Client: The target is a HEPN domain-containing protein from Oceanidesulfovibrio: MTTATREESSRMTTMPDMHSDAVQGRMIRAREVFEDARVLALAFRWNGCVCRLCDACTLAMDAILLHRGLRNPKGLPIGGKQAWHLLEKAKMPPVLASGYADLLDKCRELDACPGMQFERDDAVALYAFAEEFIDYIDGVVNG

My starting design is a 74-residue minibinder: MRRRKSRSEILTAFYDALEKKAEKKGIDESEVVENLTPEELEEIFKELKEVNDDHGGPDDEEIAAIFEFLLLRR

Predicted complex (target, then binder):
């Protein structure tokens, strides 16, 4: 029996405020959606993978915005440049903010042209980025 | 040696190795992961270590975590 595991469970049963629960809920969902992207990548279904990467990163973005007390972009059309500026205000490293903006643009390209097919290496690069993006945010909101 | 390999570069080598196995086995790429033998998985692991055989690249634990994360845990 590990004391660390028990202590973590005890802290999770403490009544955290609604703000912290909302942040953690988004991170849990982000990880779940990223797992879906992994399954699709292992099946060589690159378009589906990229779409799930976009959804997962958006959930993580929402989590760090909420964590920082910034306005949730509900109902706003968020393009790549707008997403980049918002994440800069959330104090994201520029490379991660820029990569997220690119991911959003890629996903919108697919929505606009359903017949397009992402090449493997492009999807793999986005996959690697998304994992880094989510890991970074997880560290910020849980650190 | 060379610069540290990025996660993207390691993953690219991984999918290259999977495509080679699918071709050798005569099956579609989408089926290869579920049809890997333990010996084939170990061969891919060794290939990834050779690709990452740079003192600045991911260490053995990172390569093993990629395998566990991608293949054994999901």
């Amino acid at each position: 029996m590990t004391t660390a595991t028990r202590e973590e469970s005890s802290r999770m049963t403490t009544m955290p405020d609604m703000h912290s629960d909302a942040v953690q809920g988004r991170m849990i969902r982000a990880r779940e959606v990223f797992e879906d992207a992994r399954v699709l990548a292992l099946a060589f279904r690159w378009n589906g993978c990229v779409c799930r990467l976009c959804d997962a990163c958006t959930l993580a973005m929402d989590a760090i915005l909420l964590h920082r007390g910034l306005r949730n972009p509900k109902g706003l059309p968020i393009g790549g440049k707008q997403a980049w500026h918002l994440l800069e205000k959330a104090k994201m490293p520029p490379v991660l903010a820029s990569g997220y903006a690119d991911l959003l643009d890629k996903c919108r390209e697919l929505d606009a042209c359903p017949g397009m097919q992402f090449e493997r290496d492009d999807a793999v690069a986005l996959y690697a980025f998304a994992e880094e993006f989510i890991d970074y945010i997880d560290g910020v909101v849980n650190g | 040696m060379r610069r540290r390999k990025s996660r993207s570069e390691i993953l690219t080598a991984f999918y290259d190795a999977l495509e080679k196995k699918a071709e050798k086995k005569g099956i579609d790429e989408s089926e290869v992961v579920e049809n890997l033998t333990p010996e084939e998985l170990e061969e891919i692991f060794k290939e990834l270590k050779e690709v990452n055989d740079d003192h600045g690249g991911p260490d053995d634990e990172e390569i093993a975590a990629i395998f566990e994360f991608l293949l054994l845990r999901r």

Where does it sit?

Consultant: On a mostly helical face of the target, where nonpolar Leu42, Phe44, Val124 and Ala128 lie among charged Arg38, Arg120, Glu131 and Glu132. All structures and binding outcomes here are computed, not measured.

Client: Should I expect editing binder Arg4 to Ile and Glu68 to Arg, neither in steady contact with the target, to leave binding intact or change it?

Consultant: Change it, much for the worse, in the prediction. No reliable pose emerges, and the old contacts don't explain why. The starting design remains the current lead.

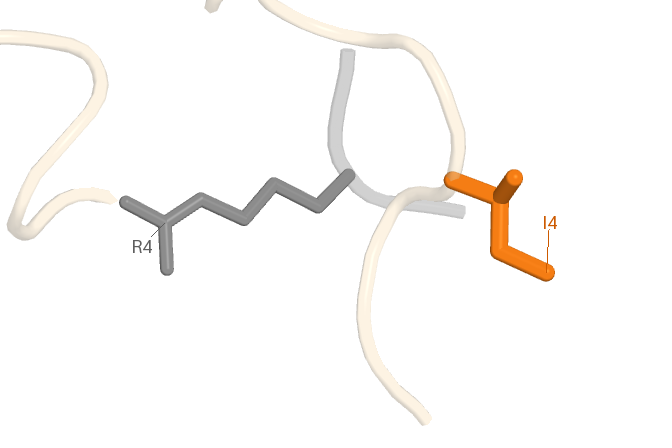
Arg4 to Ile, overlaid on the lead's pose, with the old side chain gray and the new orange; target residues, blue in these close-ups, are too distant to appear here. Throughout, dashed lines are the polar contacts of just the one model drawn; a bond that most other predictions lack is treated as absent in the text.

Client: Take Phe14 to Arg, Tyr15 to Glu, Glu29 to Val and Phe69 to Leu. Binder Phe14 touches target Leu42, Glu29 touches Phe44, Phe69 touches Arg38, and Tyr15 lies against Ala41, Phe44, Trp46, Arg120 and Val124. Might this variant bind more poorly?

Consultant: Yes, far poorer binding is expected, with no dependable placement. Charges replacing two aromatic rings on a largely nonpolar patch are a plausible cause.

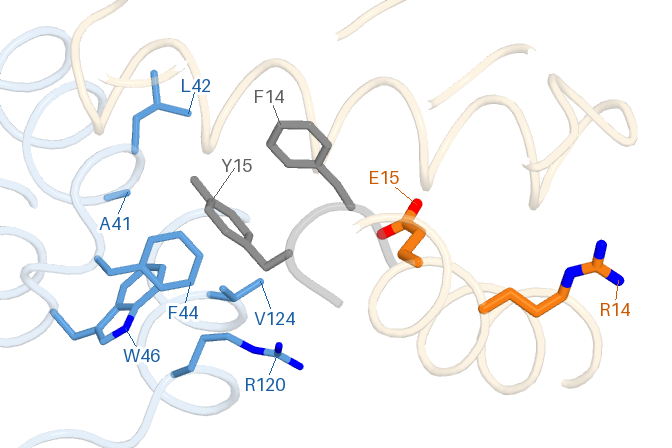
Tyr15 to Glu and Phe14 to Arg, overlaid near target Leu42, Phe44 and Trp46.

Client: Binder Arg7 touches target Ala128 and forms salt bridges with Glu131 and Asp135; Glu19 touches Phe44 and pairs with Arg120. Arg7 to Gln, Glu19 to Ser, Phe69 to Tyr and, outside the steady contacts, Leu70 to Asp would impair recognition. True?

Consultant: True, predicted recognition is severely impaired, and the pose is uncertain. Neutral Gln and Ser cannot keep those salt bridges, which may contribute.

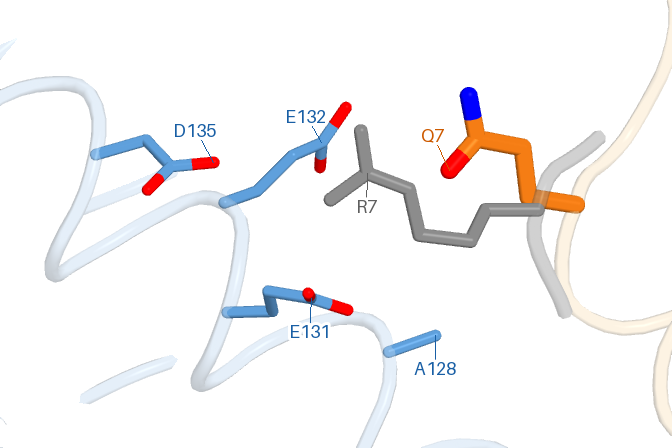
Arg7 to Gln, overlaid near target Glu131, Glu132 and Asp135.

Client: After Ile63 to Leu in helix 4 and Leu72 to Phe in the tail, neither steadily touching the target, how well does it bind?

Consultant: Probably about as well as before. The new side chains also make no lasting contact, which likely explains it. The current lead stays.

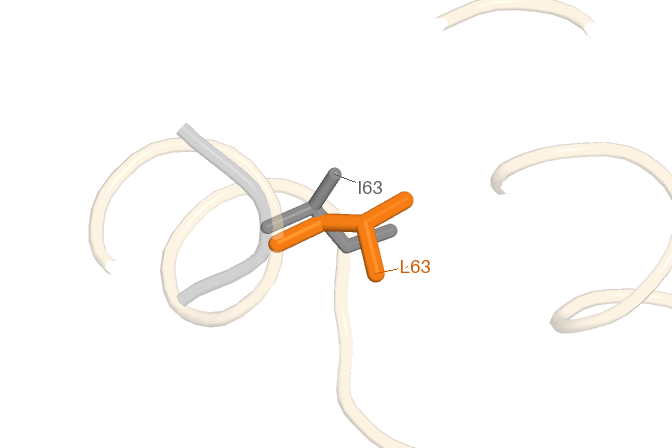
Ile63 to Leu, with no target residue close enough to draw.

Client: Should I expect Arg7 to Phe, beside the target's acidic residues, and Phe69 to Leu, beside its Arg38, to change binding?

Consultant: Yes, predicted binding falls sharply, with no trustworthy pose. A neutral ring seems a poor partner for those carboxylates, though neither edit is isolated.

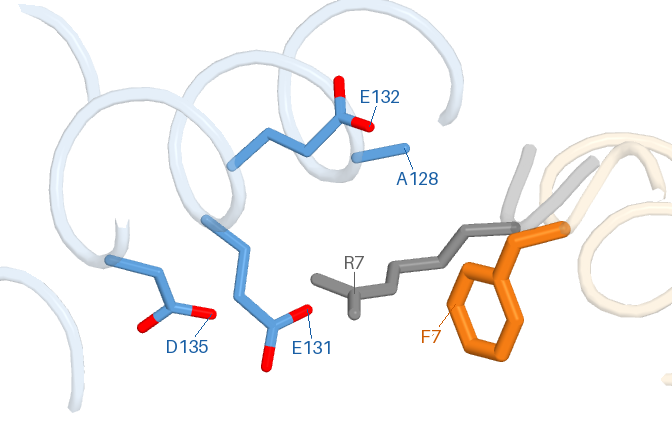
Arg7 to Phe, overlaid near target Ala128, Glu131 and Asp135.

Client: Binder Asp16 pairs with target Arg120, which Tyr15 also touches. Might Tyr15 to Val with Asp16 to Gln bind more poorly?

Consultant: Yes, much more poorly, by prediction, and no clear pose forms. Val probably cannot span the ring's patch, and Gln lacks Asp's charge.

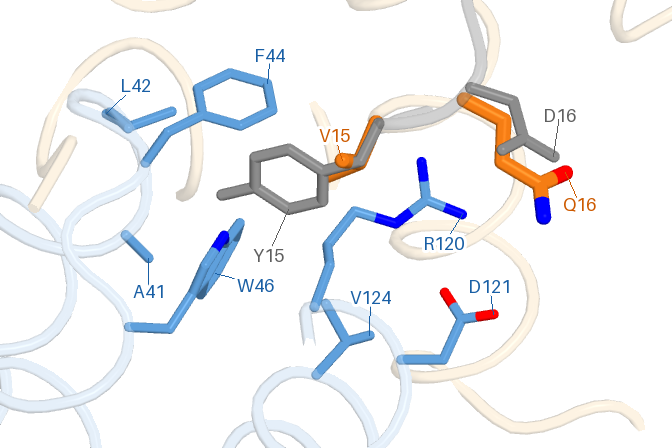
Tyr15 to Val and Asp16 to Gln, overlaid near target Phe44, Trp46 and Arg120.

Client: Binder Leu11 rests on target Val124, Tyr127 and Ala128, a helical turn from Tyr15. Leu11 to Ala with Tyr15 to Leu would impair recognition. True?

Consultant: True, a large loss is predicted, without a credible pose. Both replacements are nonpolar but smaller, so they may leave gaps.

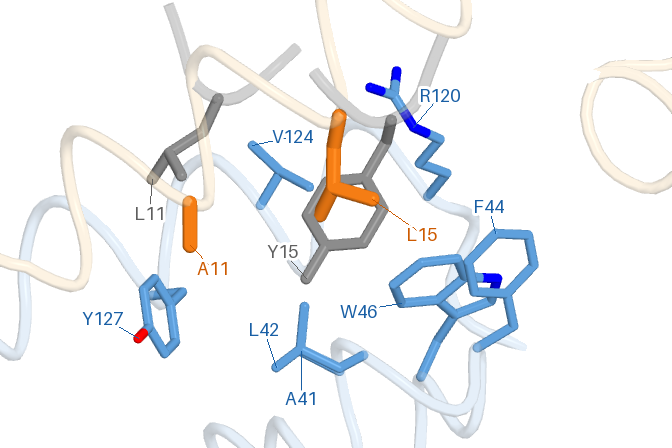
Tyr15 to Leu and Leu11 to Ala, near target Phe44, Val124 and Tyr127.

Client: In helix 2, Ser30 grazes target Ala43 and Phe44, while Val33 contacts Leu42. After Ser30 to Ile and Val33 to Phe, how well does it bind?

Consultant: Probably far less well, and its position is unresolved. The added bulk may crowd the target around Phe44.

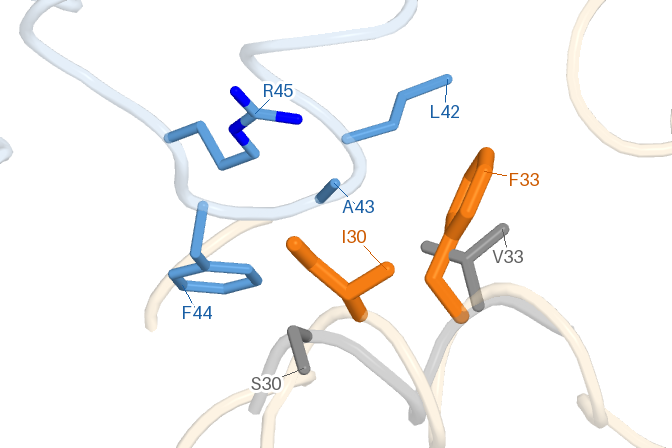
Ser30 to Ile and Val33 to Phe, overlaid near target Leu42, Ala43 and Phe44.

Client: Consider Leu11 to Ile, Thr12 to Arg, Tyr15 to Leu and Val32 to Tyr. Binder Leu11 and Tyr15 share target Val124; Thr12 skims Arg120, Asp121 and Val124, and Val32 skims Phe44. Should binding stay intact?

Consultant: No, it is predicted to worsen greatly, leaving no reliable pose. Losing the Tyr15 ring is again a suspect, and Arg12 could repel target Arg120.

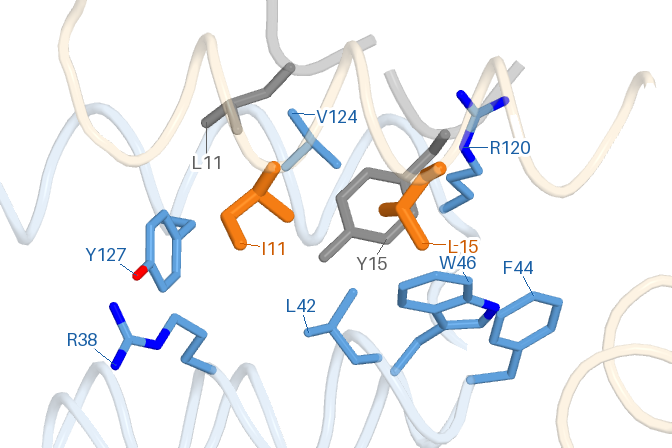
Tyr15 to Leu and Leu11 to Ile, near target Phe44, Val124 and Tyr127.

Client: Might Glu19 to Arg with Phe69 to Ile bind more poorly? The old residues meet target Arg120 and Arg38, respectively.

Consultant: Yes, far weaker binding is expected, with no settled placement. Reversing the charge at 19 plausibly turns attraction to Arg120 into repulsion.

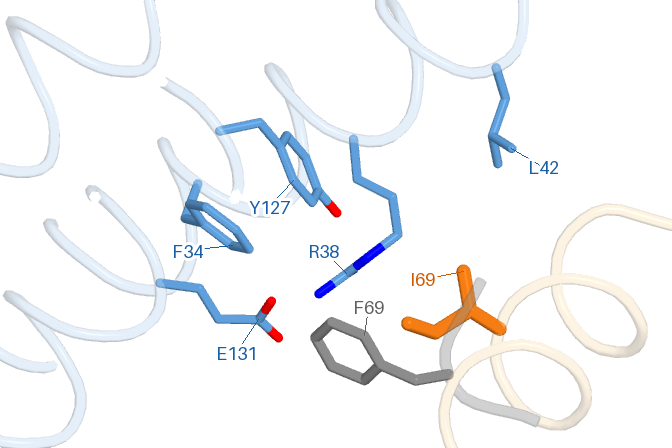
Phe69 to Ile, overlaid near target Phe34, Arg38 and Tyr127.

Client: Phe14 to Lys, on target Leu42, with Glu19 to Leu, by target Phe44 and Arg120, would impair recognition. True?

Consultant: True, heavily so in the model, which finds no convincing pose. The chemistry looks mismatched: a charge faces Leu42, and a hydrocarbon faces Arg120.

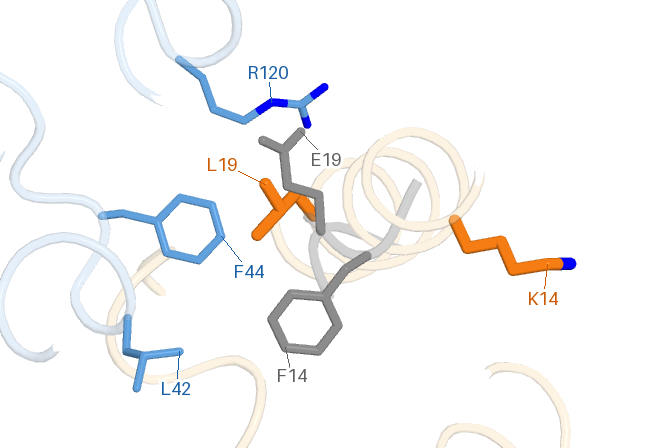
Glu19 to Leu and Phe14 to Lys, overlaid near target Leu42, Phe44 and Arg120.

Client: Take Arg7 to Lys, Leu11 to Phe, Phe14 to Asn and Ser30 to Ala, whose old side chains lie by target Glu131, Val124, Leu42 and Ala43, respectively. How well does this bind?

Consultant: Probably much less well, with the pose in doubt. Lys keeps the charge, so I suspect crowding by Phe11 or lost nonpolar contact at 14.

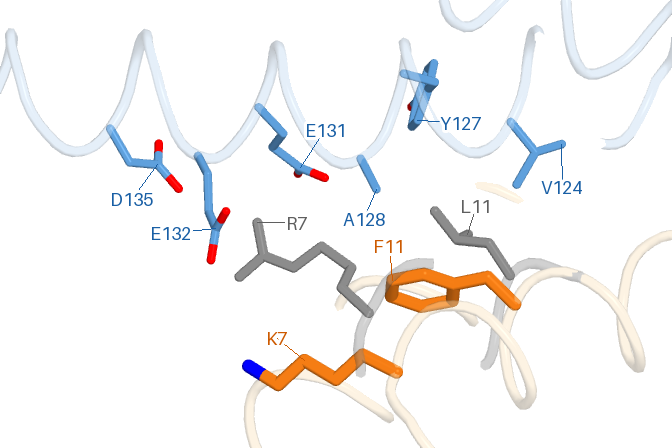
Leu11 to Phe and Arg7 to Lys, overlaid near target Val124, Tyr127 and Glu131.

Client: Should I expect Leu11 to Asn, against target Val124 and Ala128, and Val32 to Pro, just reaching target Phe44, to leave binding intact?

Consultant: No, a steep drop is predicted, with no firm pose. Polar Asn likely suits that surface badly, and Pro may disrupt helix 2.

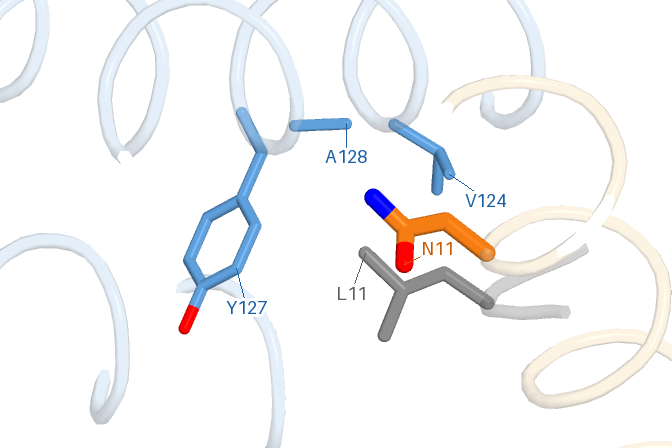
Leu11 to Asn, overlaid near target Val124, Tyr127 and Ala128.

Client: Binder Ser8 brushes target Val124, Ala125 and Ala128, Leu18 contacts Phe44, and Asp16 and Glu19 pair with Arg120. Might Ser8 to Leu, Asp16 to Gly, Leu18 to Phe and Glu19 to Gln bind more poorly?

Consultant: Yes, far poorer binding is expected, and no pose is dependable. Arg120 loses both acidic partners, and Leu8 may be too bulky.

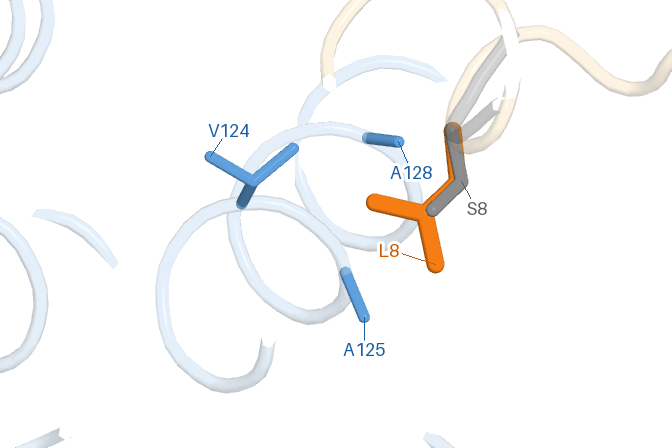
Ser8 to Leu, overlaid near target Val124, Ala125 and Ala128.

Client: Tyr15 to His, Ser30 to Ala, Leu41 to Lys and Phe69 to Leu would impair recognition. True? Binder Leu41 has no steady contact; the others lie by target Trp46, Ala43 and Arg38, respectively.

Consultant: True, predicted recognition suffers greatly, and placement is uncertain. His may be too small and polar for Tyr15's patch, while Lys41 could unsettle the binder's fold.

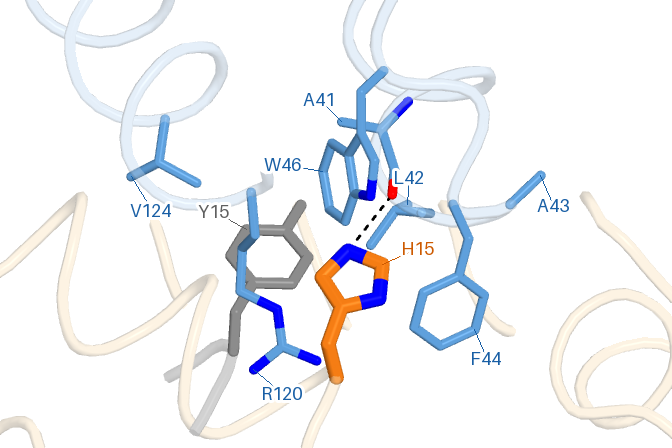
Tyr15 to His, near target Phe44, Trp46 and Arg120.

Client: After Arg4 to Ile, where there is no steady contact, and Arg7 to Lys, at the bridges to target Glu131 and Asp135, how well does it bind?

Consultant: Probably better than before, so this becomes the current lead. Ile4 settles against target Ala128, Phe129 and Glu132, and Lys7 pairs with Glu131, Glu132 and Asp135. Binder Arg3 gains a bridge to target Glu132, and Leu70 reaches Leu42. Added nonpolar contact with the positive charge retained is a likely reason. Each edit appeared earlier in a losing variant, so the accompanying edits evidently matter.

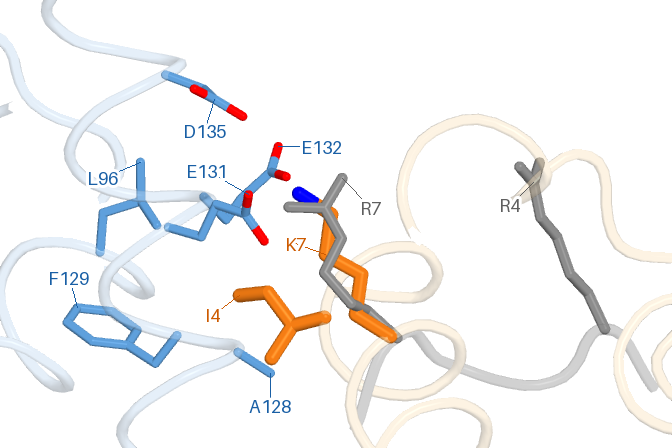
Arg7 to Lys and Arg4 to Ile, near target Phe129, Glu131 and Glu132.

Client: On that lead, take Leu11 to Tyr and Thr12 to Glu, both by target Val124, Ser30 to Leu, by Ala43, and Phe69 to Leu, where the ring now touches Arg38, Val39 and Leu42. Should binding change?

Consultant: Yes, much for the worse, by prediction, with no reliable pose. Larger side chains at 11 and 30 may not fit.

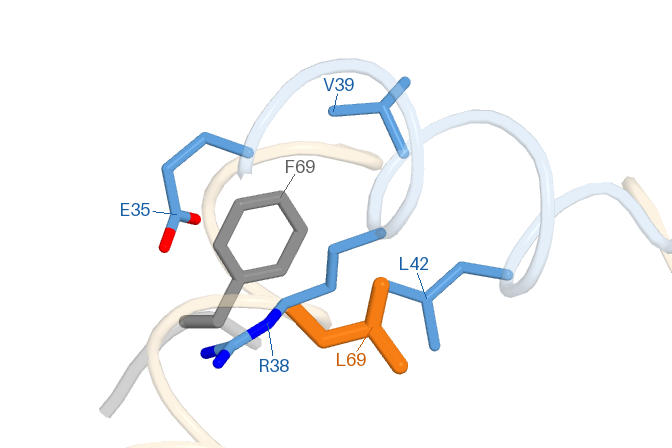
Phe69 to Leu, overlaid near target Arg38, Val39 and Leu42.

Client: Binder Glu19 still pairs with target Arg120, while Glu62 sits near the like-charged target Glu131. Might Glu19 to Leu with Glu62 to Asp bind more poorly?

Consultant: Yes, much poorer binding is expected, without a trustworthy pose. Asp keeps the charge at 62, so the missing bridge at 19 seems the likelier cause.

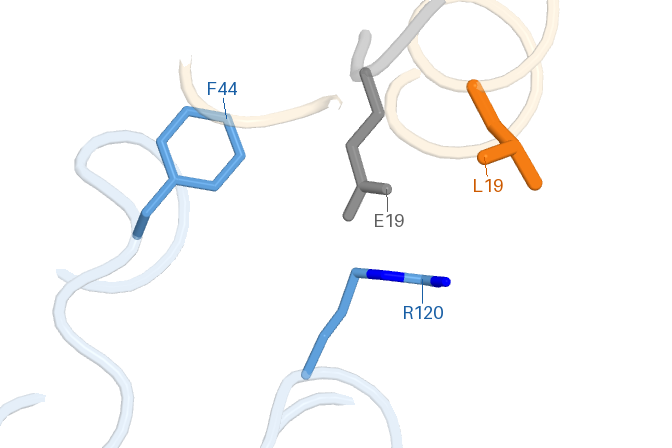
Glu19 to Leu, near target Phe44 and Arg120.

Client: Ser8 to Ala, Glu29 to Lys, Phe69 to Leu and Leu71 to Glu would impair recognition. True? Binder Ser8 brushes target Ala128, Glu29 touches Phe44, Phe69 lies on Arg38, Val39 and Leu42, and Leu71 has no steady contact.

Consultant: Not true; predicted recognition improves, making this the current lead. Ala8 and Lys29 keep their predecessors' contacts. Leu69 shifts to target Phe34, Tyr127 and Glu131, while Glu71 forms a salt bridge with Arg38, despite the nearby acidic Glu35. Binder Leu70 trades target Leu42 for Tyr127, Ser30 settles on Ala43, Glu62 no longer sits near Glu131, and Lys7 loses its bridge to Asp135. A better-seated end of helix 4 may explain the gain, but no edit is isolated, and Leu69 also appears in several losing variants.

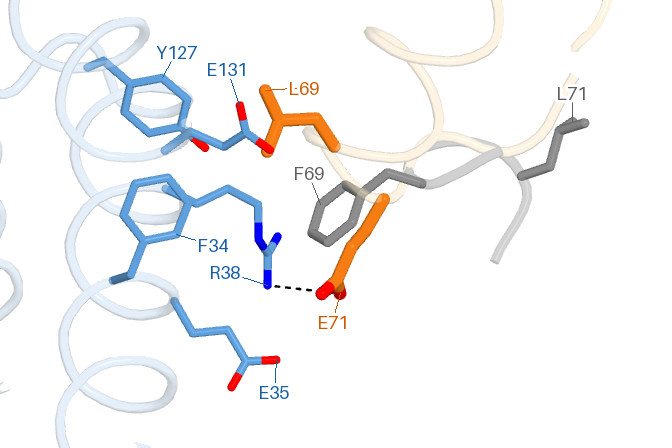
Phe69 to Leu and Leu71 to Glu, with the old binder overlaid on the new pose, near target Phe34, Arg38 and Tyr127.

Client: Which design is best overall?

Consultant: That one, carrying Ile4, Lys7, Ala8, Lys29, Leu69 and Glu71. It is predicted to bind far better than the start, with a confidently modelled interface: MRRIKSKAEILTAFYDALEKKAEKKGIDKSEVVENLTPEELEEIFKELKEVNDDHGGPDDEEIAAIFELLELRR

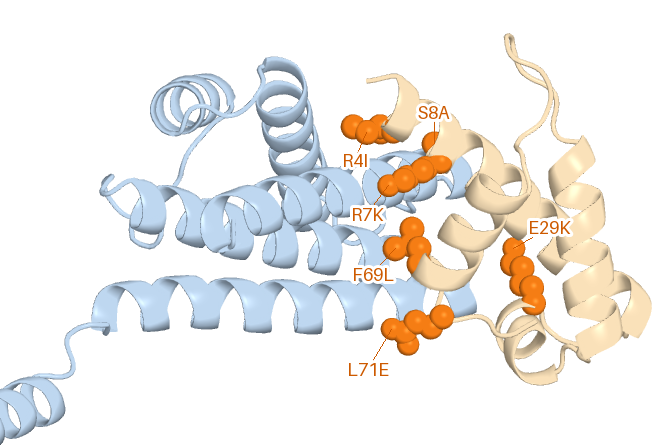
The final complex, with the target pale blue, the binder pale orange and side chains differing from the start as orange spheres.

Client: What does this target want from a binder?

Consultant: The predictions favor a nonpolar stripe along helix 1: Ile4 on target Ala128 and Phe129, Leu11 on Val124 and Tyr127, Phe14 on Leu42, and Tyr15 and Leu18 on Phe44. They favor complementary charges around it, positive at binder positions 3 and 7 for target Glu131 and Glu132, and negative at 16 and 19 for Arg120. At the binder's far end, leucines at 69 and 70 meet target Tyr127, and an acid at 71 meets Arg38.

They disfavor replacing Leu11, Phe14 or Tyr15, removing the charge at 7, 16 or 19, and adding bulk at 8, 30 or 33. Since edits always come in groups, each of these preferences is an inference.